The binder covers a largely helical surface of its target, an LXG domain-containing protein. A long helix near the target's N-terminus offers a row of nonpolar side chains among polar and basic ones, flanked by a helical stretch rich in arginine and lysine and by the C-terminal region. The starting design is a 73-residue minibinder with three helices and a long acidic loop.

Target sequence: MTQIDLQRRYLQCVTFMITKLKMYVQGFRDYYQHYQALPTGKAADAERQALAVNFQRSLMNFKKLIHRFQALEVPVQYQQQHKLLVSLYQTYVTSLTTLAAALTDQKETASVEALQQRCQQSLVQIRTGLTTAYQLKQAF

Starting binder sequence: MKNFTEKELIKLMELIFEMDDESFKSLLAELGFSFFGDDDDDDDDDEKFKKKEDKVADVLKKFKKQKEDDDDD

Folding the sequences together gives this model.
């Protein structure tokens, strides 16, 4: 495989990854919002449990996506930034895992909201990492 | 058999990255992506990953042409 072919294949994989990442982020947000919109009290416990199960299942699939990203053959000019992005994705997975457990355990609203905020903070770091690594939205 | 250049791929990434929710949902529908279970053919098989990449690139090329027409003066 030529160096140009490796660069092109890598960037195609990253484009796919960004598309899937955005899809998963929107899905996790939708599950969280639905969960938090349910009536308080035990009447909605079964629906909360079902949402938590679906959140966990989607998280398992998201971890597989991150694993594929980590396993990519990386051109030399992207190796440092790719390694950083993998680390940022793993931090986000950790935050999602903690949130998922809190949803399953039906932790109090304030605790769940704080965990969601940590997930959002991790996403900000991923957005910054992506724009830096691939020079998206050229600096002024 | 279309091969995007590095610059074209970065432009496609920018398009996806900045795409609003409504347009992005339309893109997902065009690609046949679903958050709710259609993604179980994301296994470790490198061939399947490459196959989905090609489909994504083809659809995004269509959206890139549409966006490029808006940007050209």
């Amino acid at each position: 495989m030529t160096q140009i072919d490796l660069q092109r294949r890598y960037l195609q994989c990253v484009t796919f990854m960004i598309t899937k990442l955005k899809m998963y982020v929107q899905g996790f947000r939708d599950y969280y919002q639905h969960y938090q919109a349910l009536p308080t009290g035990k009447a909605a416990d079964a629906e909360r449990q079902a949402l938590a199960v679906n959140f966990q299942r989607s998280l398992m699939n998201f971890k597989k996506l991150i694993h594929r990203f980590q396993a990519l053959e990386v051109p030399v000019q992207y190796q440092q930034q790719h390694k950083l992005l993998v680390s940022l994705y793993q931090t986000y997975v950790t935050s999602l895992t903690t949130l998922a457990a809190a949803l399953t355990d039906q932790k109090e609203t304030a605790s769940v909201e704080a965990l969601q905020q940590r997930c959002q903070q991790s996403l900000v770091q991923i957005r910054t990492g992506l724009t830096t690594a691939y020079q998206l939205k050229q600096a002024f | 058999m279309k091969n995007f250049t590095e610059k074209e791929l970065i432009k496609l990434m920018e398009l996806i990255f900045e795409m609003d929710d409504e347009s992005f949902k339309s893109l997902l529908a065009e690609l046949g992506f679903s958050f709710f279970g259609d993604d179980d053919d994301d296994d470790d098989d490198d061939e399947k990953f490459k196959k989905k990449e090609d489909k994504v690139a083809d659809v995004l090329k269509k959206f890139k042409k549409q966006k490029e027409d808006d940007d050209d003066d």

All structures and binding effects described here are predicted by computation, and none has been measured in the laboratory. Each trial makes substitutions in the current lead, the best binder so far.

## Trial 1: E14Q/F24A

Binder Glu14, in helix 1, touches target Leu136 and hydrogen-bonds to the Lys137 backbone, while binder Phe24, in helix 2, rests on target Thr19, Lys22, Met23 and Gln26. With E14Q/F24A, the binder likely ranks far below the starting design. No reliable placement emerges. Losing the large ring is a plausible cause, though the substitutions are not tested separately.

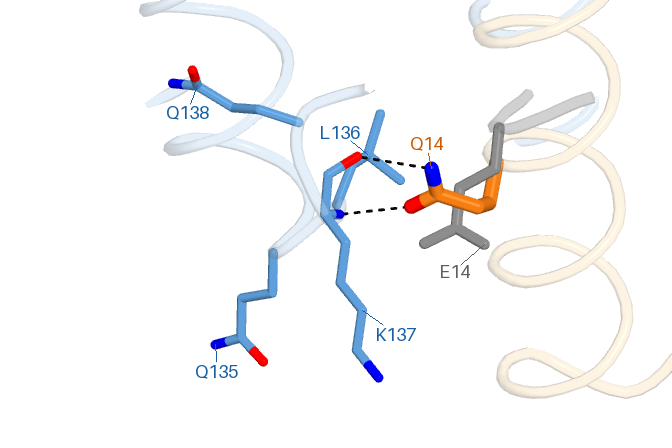
E14Q beside target Gln135, Leu136, Lys137 and Gln138, with the old side chain gray, the new one orange and target residues blue. These views use one predicted model apiece and draw its polar contacts as dashes; the text counts only contacts that most of the models share.

## Trial 2: F36K/E53H

Binder Phe36, in the long loop, lies against target Tyr31, and binder Glu53, in helix 3, contacts target Gln12 and the Cys13 backbone. For the F36K/E53H variant, predicted binding deteriorates sharply. The complex becomes too uncertain to interpret. Lysine may be a poor replacement for the ring, but the histidine could also contribute.

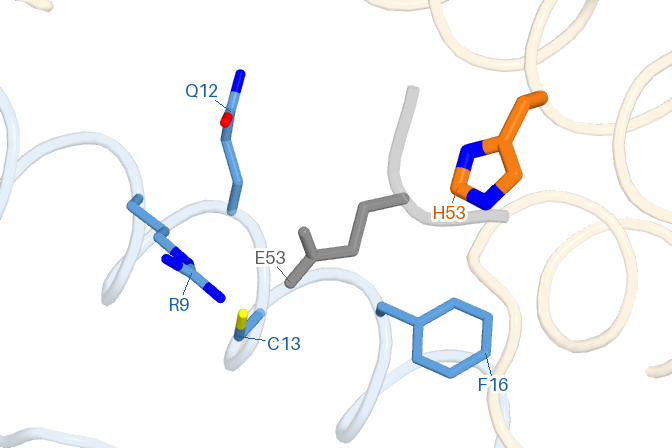
E53H, laid onto the earlier design's pose, near target Arg9, Gln12, Cys13 and Phe16.

## Trial 3: D43E/K50R

The backbone of binder loop residue Asp43 hydrogen-bonds to target Arg68, whereas binder Lys50, in helix 3, has no steady partner. The model says D43E/K50R leaves the interface about as strong, so the starting design stays. Glu43 keeps the bond, which needs no particular side chain, and Arg50 only grazes target Gln12.

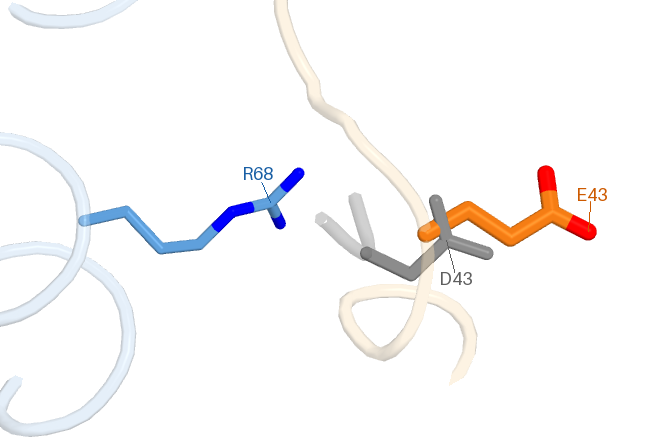
D43E near target Arg68, with the old binder laid onto the new pose.

## Trial 4: F49W

Binder Phe49, in helix 3, sits against target Cys13, Phe16 and Arg68. With F49W, the binder likely ranks far above the starting design, and it becomes the current lead. Tryptophan keeps the Phe16 and Arg68 contacts, while binder Lys50 and Glu53 now reach target Arg9. The broader indole probably covers the target's aromatic ring and arginine side chain more fully.

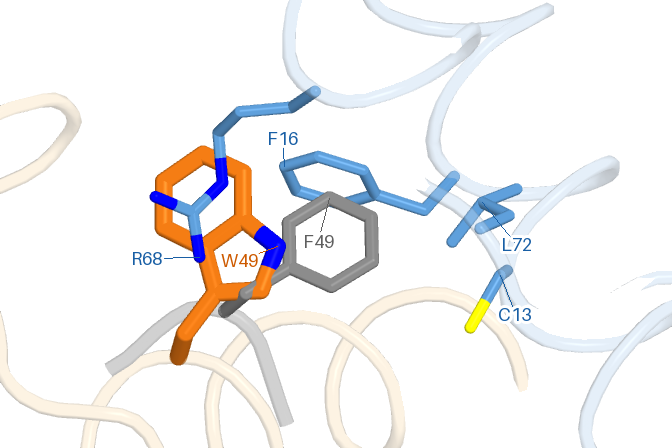
F49W among target Cys13, Phe16, Arg68 and Leu72.

## Trial 5: F17Y

Binder Phe17, in helix 1, contacts target Leu130 and Leu136. For the F17Y variant, binding is expected to deteriorate, so phenylalanine stays. Tyrosine touches the same leucines, but the binder's third helix loses contacts with target Arg9 and Thr15. A hydroxyl may be costly in these nonpolar surroundings.

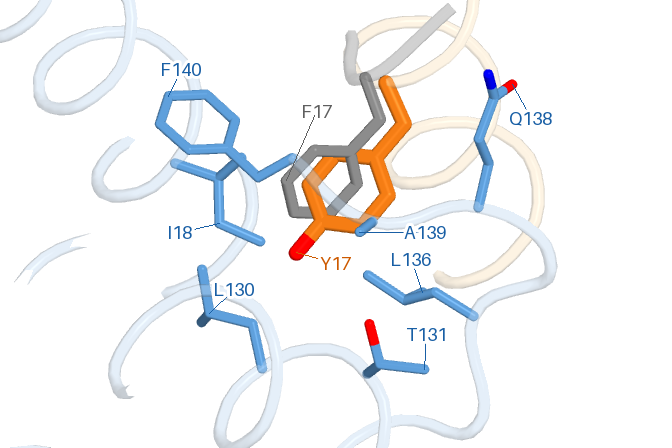
F17Y with target residues including Ile18, Leu130, Thr131 and Leu136.

## Trial 6: K52M

Binder Lys52, in helix 3, only brushes target Phe16. The model says K52M weakens the interface, and it is dropped. Methionine settles against Phe16, but binder Trp49 trades target Arg68 for Cys13. The added nonpolar contact may come at the expense of a more valuable one next door.

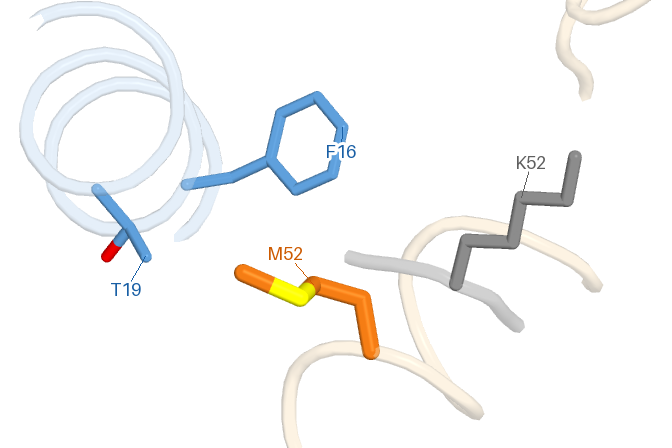
K52M beside target Phe16 and Thr19.

## Trial 7: N3K

Asn3, in the binder's N-terminal loop, makes marginal contact with target Arg8. With N3K, the binder likely ranks alongside the current lead, which is retained. Lysine finds no steady partner, suggesting that this position contributes little.

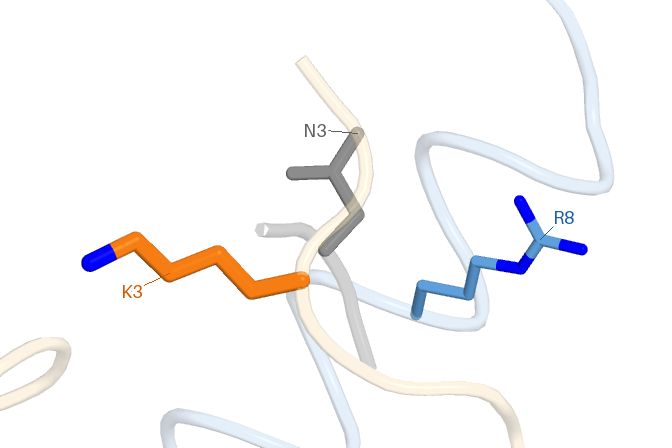
N3K near target Arg8.

## Trial 8: F36Y/E53Q

Binder Phe36 now touches target Tyr31 and Asn54, while binder Glu53 lies against target Cys13 and Phe16 and forms a salt bridge with Arg9. For the F36Y/E53Q variant, predicted binding improves, and both substitutions join F49W in the current lead. Tyr36 keeps the Tyr31 contact, and Gln53 keeps Cys13 and Phe16 but gives up Arg9. The backbones of binder Asp41 and Asp44 gain hydrogen bonds to target Arg68. A better-seated loop may outweigh the lost salt bridge, although neither substitution can be credited alone.

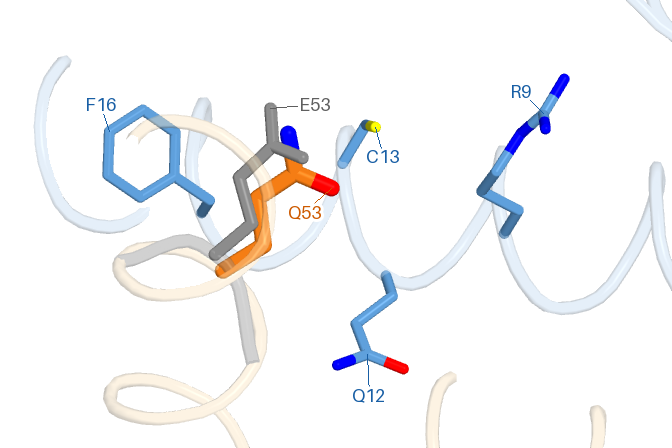
E53Q beside target Arg9, Gln12, Cys13 and Phe16.

## Trial 9: F4Y/V56L

Binder Phe4, in the N-terminal loop, skims target Arg8 and Gln12, and binder Val56, in helix 3, touches target Phe16. The model says F4Y/V56L weakens the interface, so neither is kept. Tyr4 remains peripheral, while Leu56 extends to target Thr15 and Thr19. Binder Asp40 loses its salt bridge to target Lys64, which may offset the extra packing.

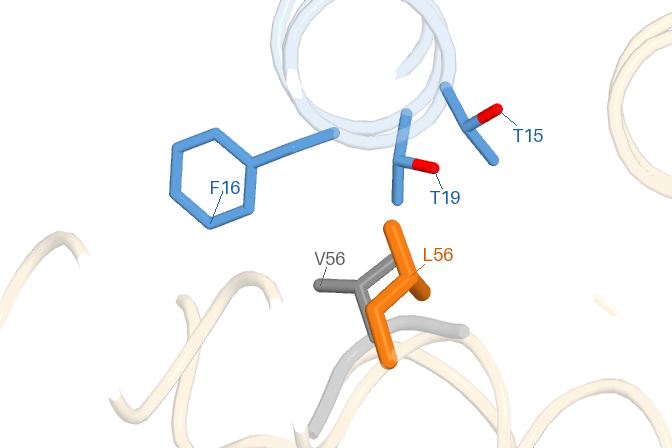
V56L against target Thr15, Phe16 and Thr19.

## Trial 10: L12I/F33Y

Binder Leu12, in helix 1, scarcely reaches target Thr15, and binder loop residue Phe33 rests on target Phe16, Thr19 and Lys20. With L12I/F33Y, the binder likely ranks far below the current lead. Ile12 packs against Thr15, but Tyr33 now lies on target Lys20 and Met23, and binder Phe35 loses its hold on target Tyr24, Phe28 and the hydrogen bond to Ser58. The hydroxyl may displace the loop, though its effect is not isolated.

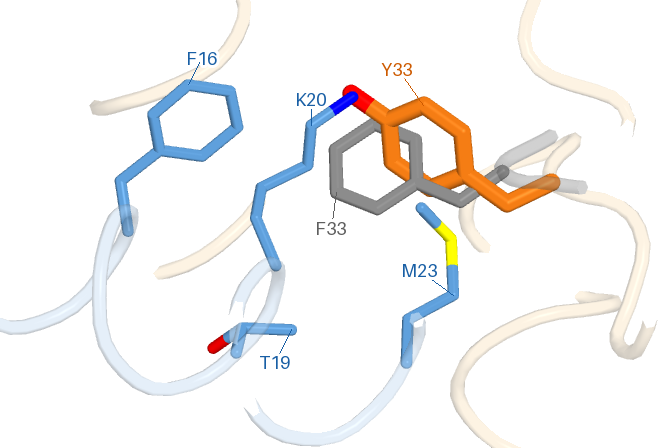
F33Y among target Phe16, Thr19, Lys20 and Met23.

## Trial 11: D21S

Binder Asp21, in helix 2, hydrogen-bonds to target Gln26. For the D21S variant, predicted binding persists essentially unchanged, and the current lead stands. Serine hardly reaches Gln26, so the bond seems dispensable, perhaps because water can replace it.

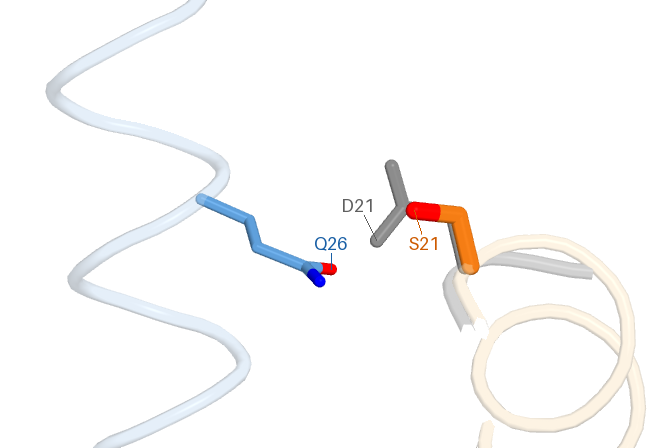
D21S near target Gln26.

## Trial 12: L9E/I16F

In the binder's first helix, Leu9 contacts target Arg8, Leu11 and Gln12, while Ile16 contacts target Ile18, Thr19 and Lys22, its backbone hydrogen-bonding to the lysine. The model says L9E/I16F greatly weakens the interface, and the pair is discarded. No dependable binding mode is found. A charge against target Leu11, an oversized ring at position 16, or both could be responsible.

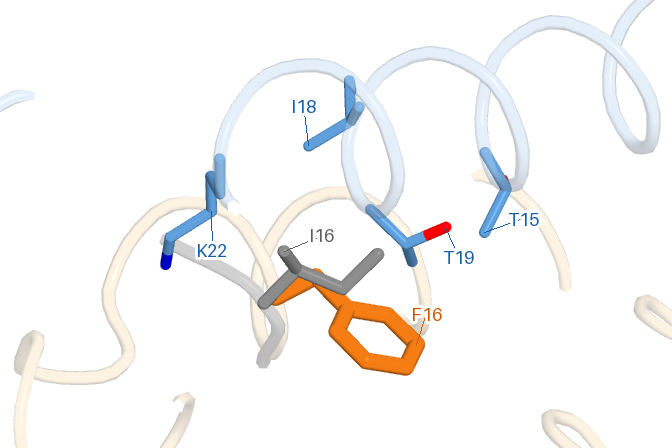
I16F beside target Thr15, Ile18, Thr19 and Lys22.

## Trial 13: I16S

Here binder Ile16 alone is replaced, in its seat on target Ile18, Thr19 and Lys22. With I16S, the binder likely ranks far below the current lead. It cannot be placed with confidence. Serine could still offer the backbone hydrogen bond, so isoleucine's nonpolar bulk is probably what matters.

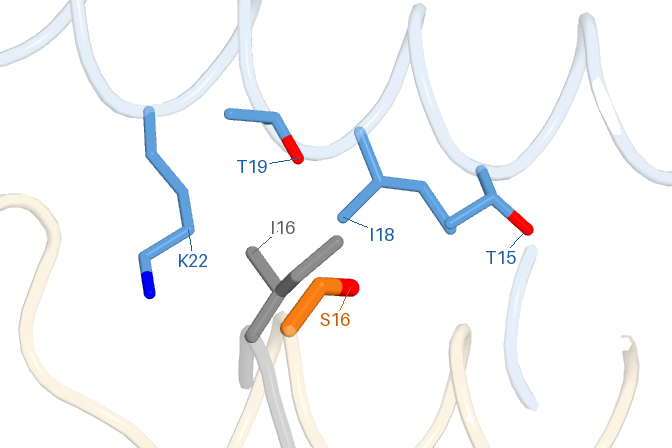
I16S beside target Thr15, Ile18, Thr19 and Lys22.

## Trial 14: L27M

Binder Leu27, in helix 2, lightly touches target Thr19. For the L27M variant, modelled binding stays about the same, and leucine is kept. Methionine makes the same slight contact, consistent with a position that accepts either nonpolar side chain.

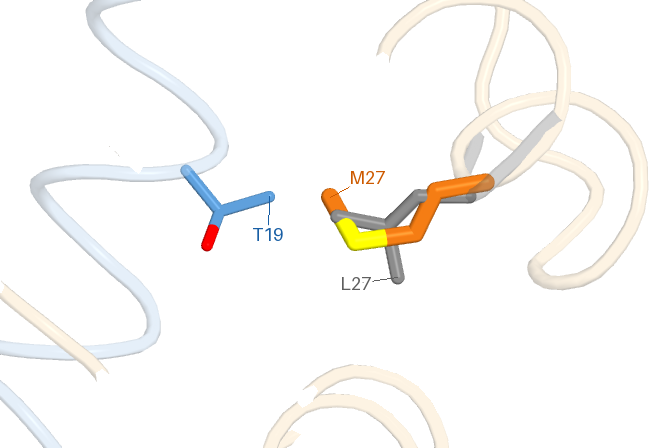
L27M near target Thr19.

## Trial 15: L9H

Binder Leu9, which lies across target Arg8, Leu11 and Gln12, now changes alone. The model says L9H weakens the interface, leaving the current lead in place. Histidine keeps Leu11 and Gln12 but loses Arg8. Its flat, polar ring probably fits this patch less well than leucine does.

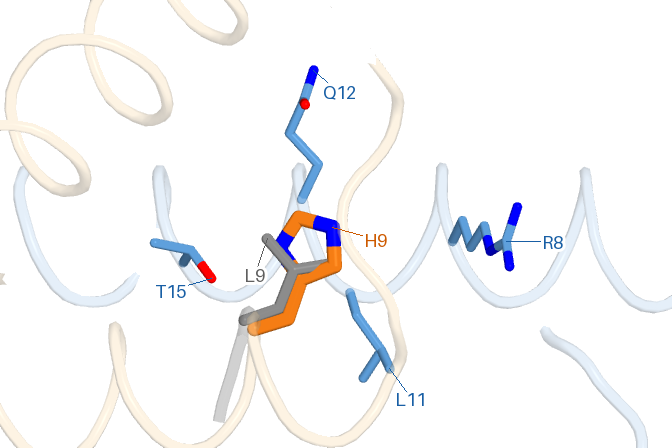
L9H among target Arg8, Leu11, Gln12 and Thr15.

## Trial 16: F35I

Binder loop residue Phe35 contacts target Tyr24, Gly27, Phe28, Tyr31 and Ser58. With F35I, the binder likely ranks above the current lead and replaces it. Isoleucine lies instead on target Gln26, Gly27 and Asp30. Binder Tyr36 gains a hydrogen bond to Asp30, and binder Phe33 exchanges target Thr19 for Met23. The smaller, branched side chain may let the loop settle in a way that benefits its neighbors.

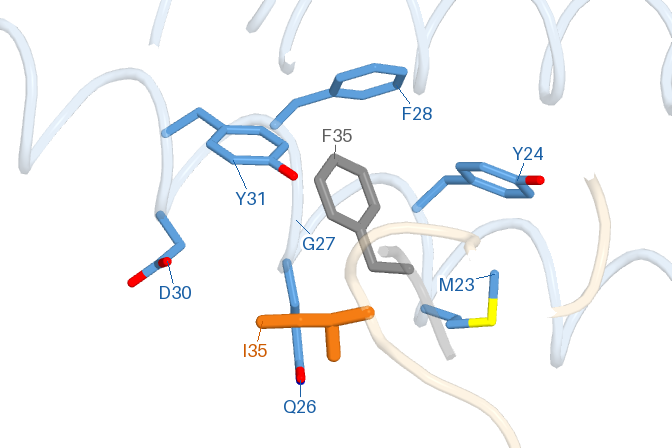
F35I with target residues including Tyr24, Gln26, Gly27, Asp30 and Tyr31.

## Trial 17: S34L/D54Y

Binder loop residue Ser34 grazes target Met23, and binder Asp54, in helix 3, hydrogen-bonds to target Gln12. For the S34L/D54Y variant, predicted binding deteriorates greatly, and neither is carried forward. Leu34 merely brushes target Phe16, and Tyr54 has no steady partner. The binder shifts, its first helix losing contacts with target Thr15, Ile18 and Tyr134. That shift may explain the result, but either substitution could cause it.

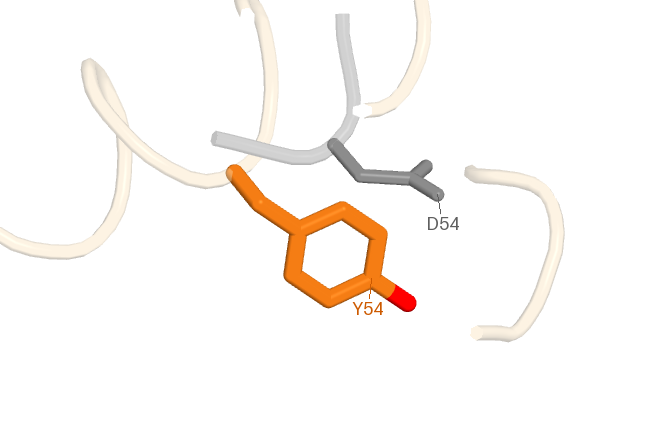
D54Y, with the old binder laid onto the new pose and no target residue close enough to draw.

## Trial 18: Y36S

Binder Tyr36 rests on target Asp30 and Tyr31 and hydrogen-bonds to the aspartate. The model says Y36S severely weakens the interface, so tyrosine stays. Serine only skims target Arg57, and binder Ile35 loses target Gln26 and Asp30. A hydroxyl without the ring's reach and surface seems unable to anchor the loop.

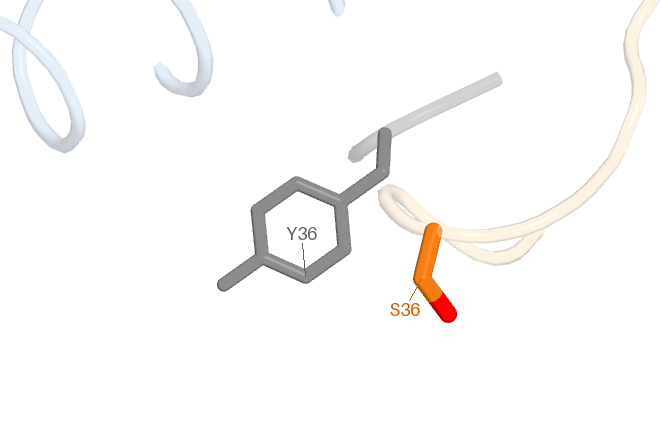
Y36S, with the old binder laid onto the new pose and no target residue close enough to draw.

## What the predictions favor

The best design is that of trial 16, carrying F35I/F36Y/F49W/E53Q. It is predicted to rank far above the start, with a confidently modelled interface.

Final binder sequence: MKNFTEKELIKLMELIFEMDDESFKSLLAELGFSIYGDDDDDDDDDEKWKKKQDKVADVLKKFKKQKEDDDDD

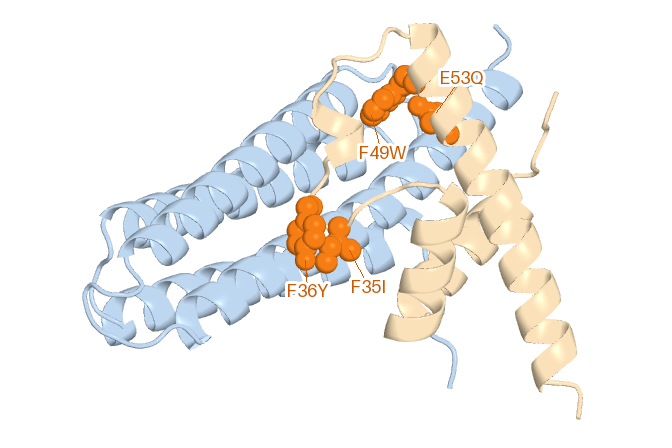
The final complex, with the target pale blue, the binder pale orange and side chains that differ from the start as orange spheres.

The predictions favor a nonpolar face on the binder's first helix, where Leu9, Met13, Ile16 and Phe17 cover target Leu11, Ile18, Leu130 and Leu136. Binder Phe24 and Phe33 continue this packing around target Met23, although they change only in pairs, and binder Met13 is untested. In the binder's loop, the preference is for isoleucine over phenylalanine at 35 and an aromatic residue at 36, where tyrosine reaches target Asp30 and Tyr31. In helix 3, tryptophan at 49, against target Phe16 and Arg68, gives the largest predicted gain, while glutamine at 53 is supported only together with Tyr36. The binder's loop aspartates complement target Lys20, Arg57 and Lys64.

Binder positions 3, 21, 27, 43 and 50 tolerate the substitutions tried. The predictions argue against more polar side chains at 9, 16 and 17, against removing the ring at 36, and against adding nonpolar contacts that unsettle existing ones, as methionine at 52 appears to do.